# Refining a nanobody against a TnsA endonuclease N-terminal domain protein

The target was a TnsA endonuclease N-terminal domain-containing protein from Eubacteriales, and its sequence may represent just one domain. The site spanned several strands, their adjoining loops and a short stretch of helix.

Target sequence: MEKANLKAREYRFFSQKNQKMICLHSEQALAYARYLEDRLWVAAYEACVPLELTDQIDPWGIRPLYFKTAWVSDFHLVYTDGKQAVRELVRLEDLKKQAIIERLELSRRYWMGVAFSHPVEWKVEVVDYKKSL

Starting nanobody (VHH): QVQLQESGGGLVQAGGSLRLSCAASGSTSSIFLMGWYRQAPGKQRELVAVIRSDGTNYADSVKGRFTISRDNAKNTVYLQMDSLRPEDTAVYYCNAVSYSGRLRIYWGQGTQVTVSS

The two are predicted to dock like this:
Amino acid sequence: MEKANLKAREYRFFSQKNQKMICLHSEQALAYARYLEDRLWVAAYEACVPLELTDQIDPWGIRPLYFKTAWVSDFHLVYTDGKQAVRELVRLEDLKKQAIIERLELSRRYWMGVAFSHPVEWKVEVVDYKKSL
Amino acid sequence: QVQLQESGGGLVQAGGSLRLSCAASGSTSSIFLMGWYRQAPGKQRELVAVIRSDGTNYADSVKGRFTISRDNAKNTVYLQMDSLRPEDTAVYYCNAVSYSGRLRIYWGQGTQVTVSS
């Protein structure tokens, strides 16, 4: 989960499942997109999914600035059986950081609210890029 | 943009049948998946059935009783609901997923199905 206007290295990638070029902003996101391309049960996906109306989320325990920040979720997936999922990528070393925990909790609260009328499964994917090399 | 219009809901006795329809209009050429969800009061919306060009899938609770089908010429999907039970009582929503530039998910406004015992 990242800021919507994050200045980062751009990785351009042709998605076979989506039949278009997509832009990704980390090596972890690129690796995850390649993983999704190989999954038979994934029909389509979108990266860098904007969160909207975050000021309607329960603010308890999350720093106030985060409700004034434009965020994107890492991936939104549609499976071949029609089910949907959201995946937030996080490095193992970042799970100890309060700022990252609060971003992940904001995403979880947002998507749980959406899931009531727009069913999606929300999950954190722990990616250890340095170890996975 | 895609608009979805459901019809065919109503009141029916347990053991009865209904057929729901969902007509898609607008920019429909990029729709690759259509389906039905339902939402009972106080519950989350749940998947009922989905149809793609290469297959269908059903929730376990409706397998053998409900059948999804599509008329591609009319951009319309149907849900044939047989052997209805009181627990099938819900608002039924048509769903469409398109892929043109972006992944987009569309919902209809819903049609009430009420199954009396």

Every structure and outcome here was computed, so statements about binding are predictions rather than measurements. Residues are numbered sequentially along each chain, not by an antibody scheme. The starting nanobody could not be placed reliably on the target, and each variant was made from, and compared with, the best design so far.

## 1. Position 33 in CDR1

Changing L to M at position 33 improved the modelled interface. The nanobody now had a credible pose, with M33 resting against the target's V78, T80 and G82. Methionine is unbranched and flexible, so it may have settled onto these small residues more easily than leucine. M33 was carried forward.

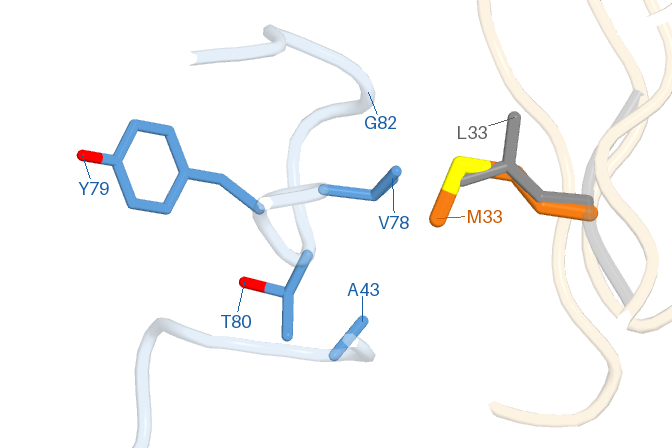
L to M at position 33 near target residues V78, T80 and G82, with the old side chain gray, the new one orange and the target's residues blue. Throughout, dashed lines are the polar contacts of just the one model drawn; the description keeps to bonds found in a majority of the models.

## 2. Position 103 in CDR3

With L to S at position 103, the modelled interface deteriorated sharply. L103 had lain against the target's E46, H76 and V78, whereas the variant could not be placed reliably. Small, polar serine probably left that patch uncovered. Leucine stayed.

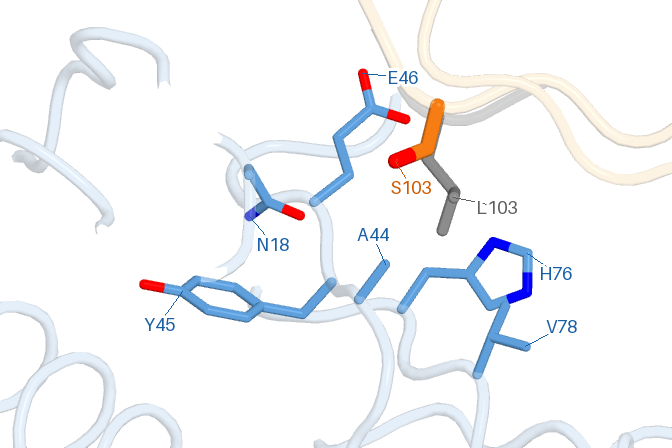
L to S at position 103, laid onto the earlier pose, near target residues E46, H76 and V78.

## 3. Position 50 in CDR2

The substitution of V to I at position 50 made the modelled interface deteriorate. V50 had sat against the target's D81 and G82, but isoleucine gave no dependable pose. Glycine lets a partner approach the backbone closely, so even one extra carbon may have crowded the fit. Valine was retained.

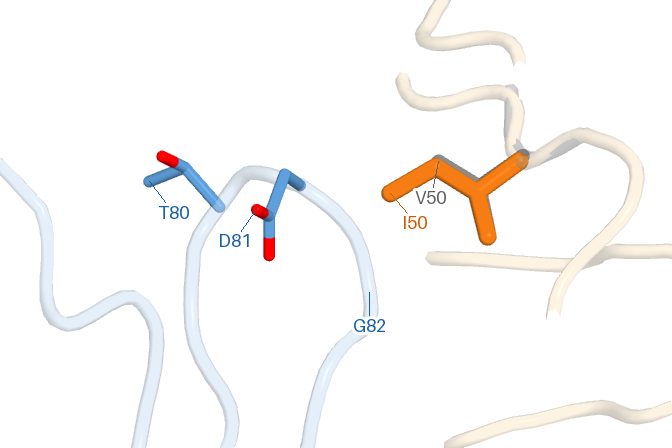
V to I at position 50, laid onto the earlier pose, near target residues T80, D81 and G82.

## 4. Position 99 in CDR3

Changing Y to F at position 99 left the modelled interface essentially unchanged. Both rings leaned on the target's N18 and K20, suggesting that the tyrosine hydroxyl contributed little. The best design so far kept Y99.

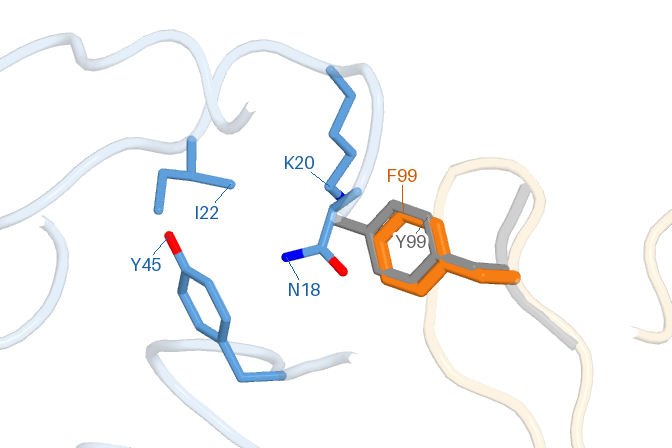
Y to F at position 99, near target residues N18 and K20.

## 5. Position 102 in CDR3

The modelled interface deteriorated with R to L at position 102. R102 had touched the target's E46 and P50 and formed a salt bridge with E46. Leucine cannot pair with a carboxylate, which may explain why the variant's placement became uncertain. Arginine remained.

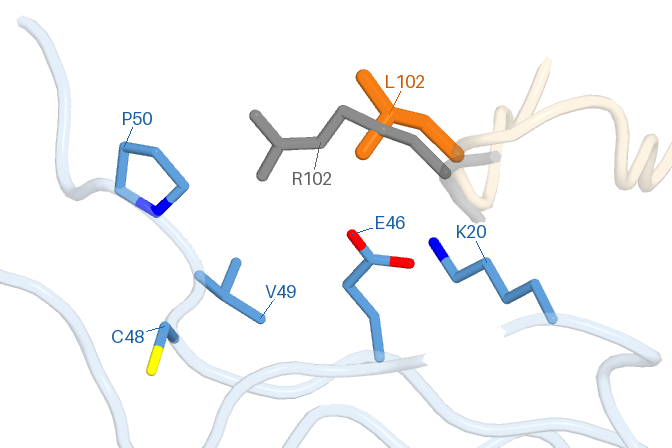
R to L at position 102, near target residues E46, C48 and P50.

## 6. Position 97 in CDR3

Changing V to I at position 97 improved the modelled interface. V97 had only grazed the target's V78, while I97 made firm contact, apparently because its extra carbon closed a hydrophobic gap. The nanobody's F32 also reached V78, and its L103 gained a backbone hydrogen bond to the target's E46. I97 joined M33 in the best design so far.

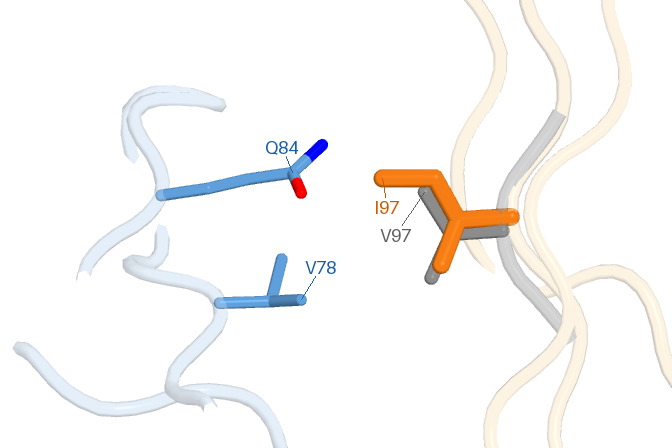
V to I at position 97, near target residues V78 and Q84.

## 7. Position 52 in CDR2

The substitution of R to Y at position 52 caused a large deterioration in the modelled interface. R52 had rested on the target's T80 and hydrogen-bonded to its backbone. Tyrosine gave no trustworthy pose, perhaps because a rigid ring could not reproduce arginine's reach and bonding geometry. R52 was kept.

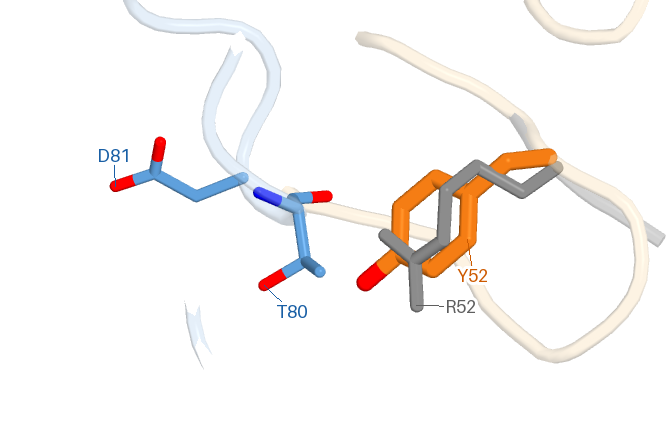
R to Y at position 52, laid onto the earlier pose, near target residues T80 and D81.

## 8. Position 50 in CDR2

With V to E at position 50, the modelled interface deteriorated. The nanobody adopted a different pose, in which E50 formed a salt bridge with the target's R34 in place of valine's contacts with D81 and G82. A larger, negative side chain probably fitted poorly beside acidic D81, and the new charge pair evidently did not compensate. The variant was set aside.

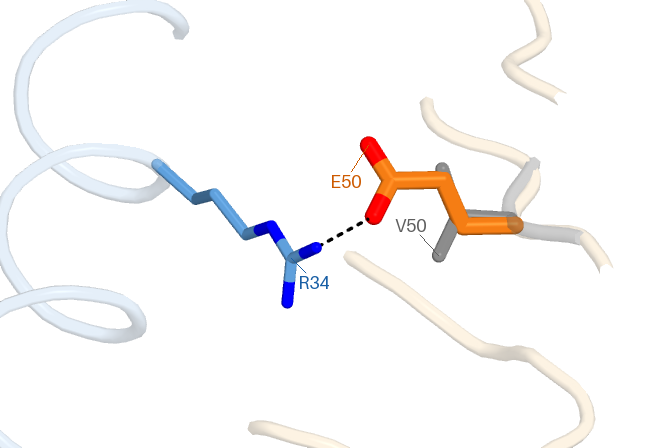
V to E at position 50, with the old binder laid onto the new pose, near target residue R34.

## 9. Position 52 in CDR2

Changing R to K at position 52 made the modelled interface deteriorate greatly. Lysine preserved the positive charge, yet the pose that had held R52 against the target's T80 was no longer predicted with confidence. Together with the tyrosine result, this suggested a need for arginine's long side chain and flat, hydrogen-donating guanidinium group. Arginine stayed.

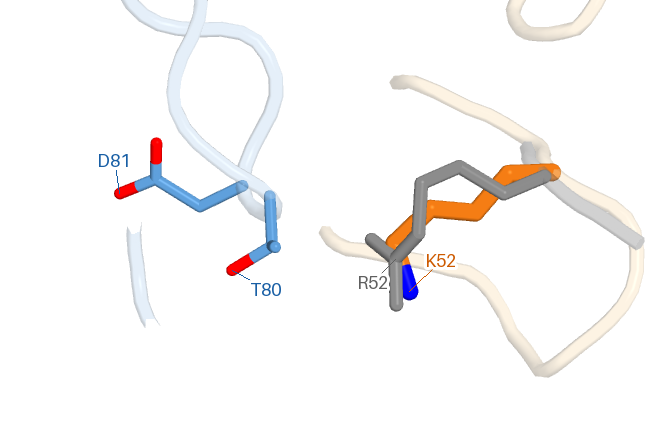
R to K at position 52, near target residues T80 and D81.

## 10. Position 32 in CDR1

The modelled interface deteriorated after F to L at position 32. F32 had covered the target's A44 and V78, but L32 only brushed A43 and A44. The nanobody's M33 also lost contact with target G82, as did its R102 with target P50. The smaller side chain seemed to fill the space less well, and F32 was retained.

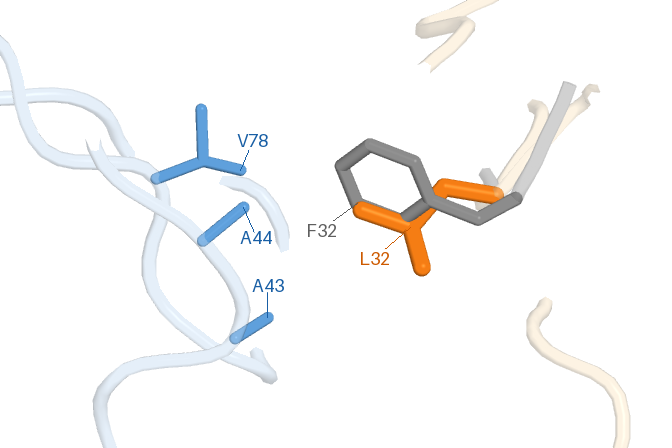
F to L at position 32, near target residues A43, A44 and V78.

## 11. Position 103 in CDR3

Changing L to N at position 103 brought a steep deterioration in the modelled interface. L103 had contacted the target's E46, H76 and V78, with a backbone hydrogen bond to E46, but the variant had no reliable placement. Asparagine is closer to leucine in size than serine is, so the two results pointed to a need for nonpolar bulk. Leucine remained.

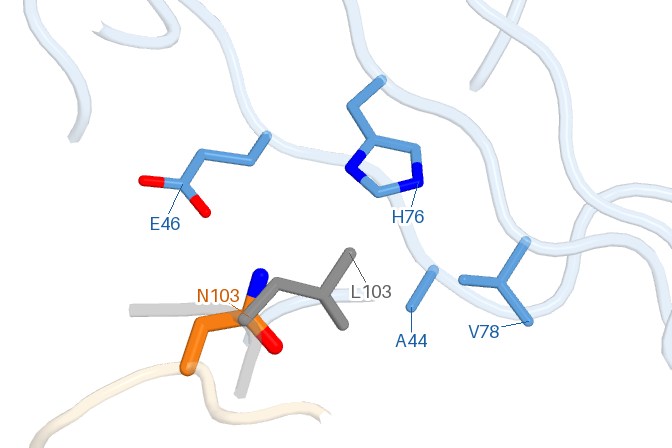
L to N at position 103, laid onto the earlier pose, near target residues E46, H76 and V78.

## 12. Position 99 in CDR3

With Y to R at position 99, the modelled interface improved greatly. Tyrosine had leaned on the target's N18 and K20, whereas R99 hydrogen-bonded to the backbone of K17 and A43. Arginine can donate hydrogen bonds in several directions, which probably let it bridge carbonyls that neither aromatic side chain had engaged. Although the nanobody's R102 lost contact with target P50, R99 was carried forward alongside M33 and I97.

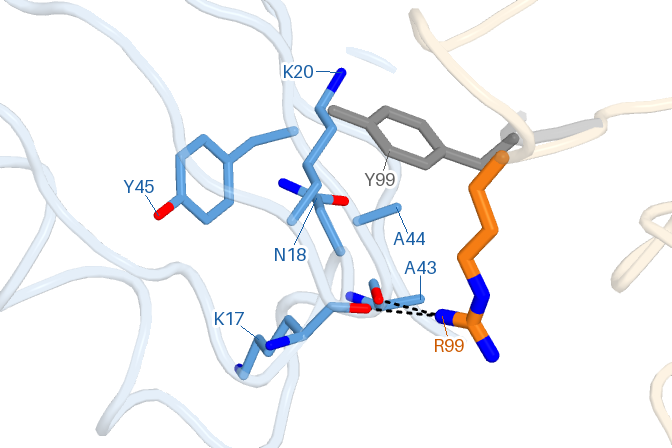
Y to R at position 99, near target residues K17, N18, K20 and A43.

## 13. Position 57 in CDR2

The substitution of N to R at position 57 made the modelled interface deteriorate severely. Like asparagine, arginine touched the target's D81, but no salt bridge appeared. The nanobody's R52 lost its hydrogen bond to the backbone of target T80, and its framework Q44 lost both packing and a hydrogen bond with target A115. The longer side chain may have shifted the whole nanobody. N57 was kept.

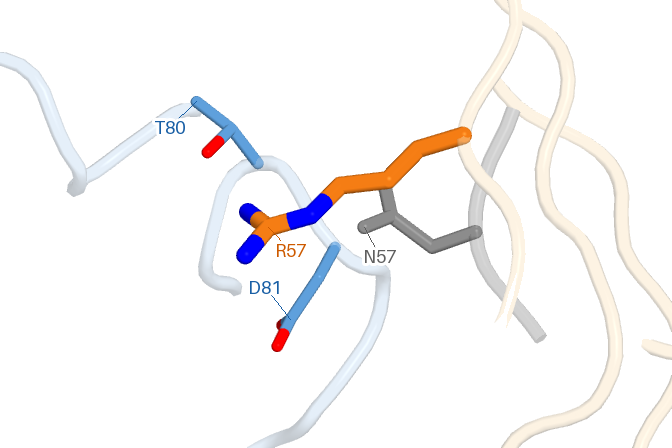
N to R at position 57, near target residues T80 and D81.

## 14. Position 57 in CDR2

Changing N to K at position 57 made the modelled interface deteriorate, though less than arginine had. K57 still touched the target's D81, and the hydrogen bond from the nanobody's R52 to target T80 again disappeared. Both long, positive side chains seemed to disturb R52, through crowding or repulsion. Asparagine stayed.

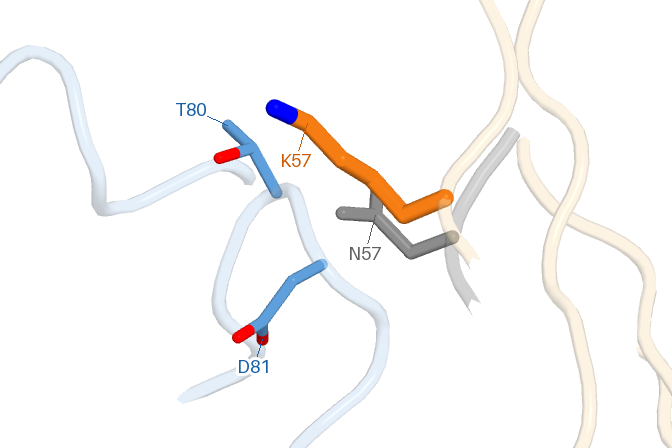
N to K at position 57, near target residues T80 and D81.

## 15. Position 50 in CDR2

The modelled interface deteriorated sharply with V to R at position 50. V50 had nestled against the target's G82, and arginine left the pose unresolved. Nonpolar, negative and positive replacements had all fared worse, and all were larger than valine, suggesting limited room. V50 was retained.

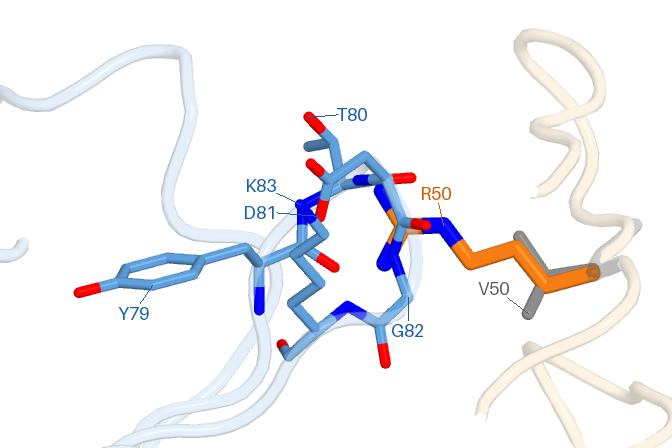
V to R at position 50, laid onto the earlier pose, near target residues D81, G82 and K83.

## 16. Position 32 in CDR1

Changing F to Y at position 32 produced a large deterioration in the modelled interface. Both rings rested on the target's A44, so the contacts did not explain the difference. The added hydroxyl may have been costly in nonpolar surroundings. Phenylalanine remained.

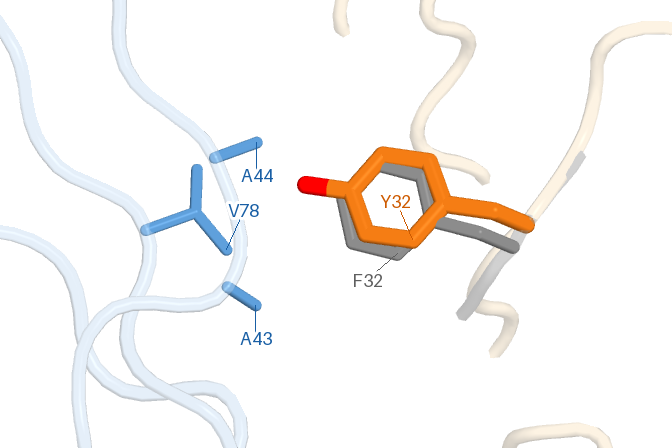
F to Y at position 32, near target residues A43, A44 and V78.

## What the predictions favor

The best design overall was variant 12, combining L to M at position 33, V to I at position 97 and Y to R at position 99. Its modelled interface was greatly improved over the start, although predicted with only moderate confidence.

Final sequence: QVQLQESGGGLVQAGGSLRLSCAASGSTSSIFMMGWYRQAPGKQRELVAVIRSDGTNYADSVKGRFTISRDNAKNTVYLQMDSLRPEDTAVYYCNAISRSGRLRIYWGQGTQVTVSS

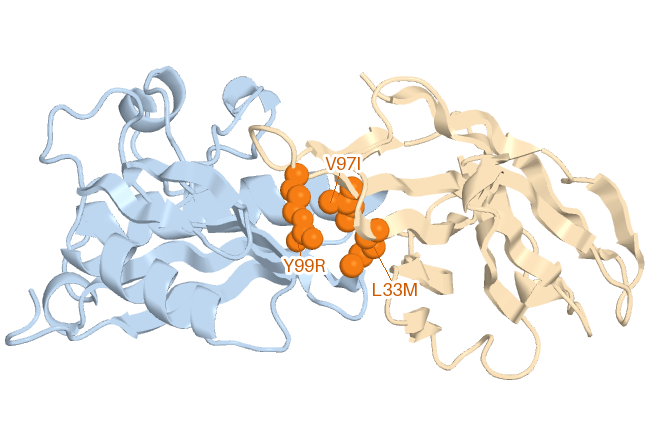
The whole final complex, with the target pale blue, the nanobody pale orange and the side chains that differ from the start as orange spheres.

The predictions favored nonpolar side chains fitted around the target's V78: flexible M33, branched I97 and L103, with the ring of F32 on nearby A44. Around them, arginines supplied polar anchors. R52 bonded to the backbone of target T80, R99 to that of K17 and A43, and R102 to that of A47 and C48 while pairing with E46. Compact V50 and N57 suited the target's G82 and D81.

The nanobody's Y37, Q39, Q44, R45 and W107 in the framework, with I105 in CDR3, engaged the target from A115 to P119, though none was varied.

For this target, the predictions argue against polar residues at nanobody position 103, larger ones at 50, long positive ones at 57, and giving up arginine at 52 or 102. Even conservative substitutions call for care, since lysine at 52 and leucine or tyrosine at 32 all weakened the modelled interface.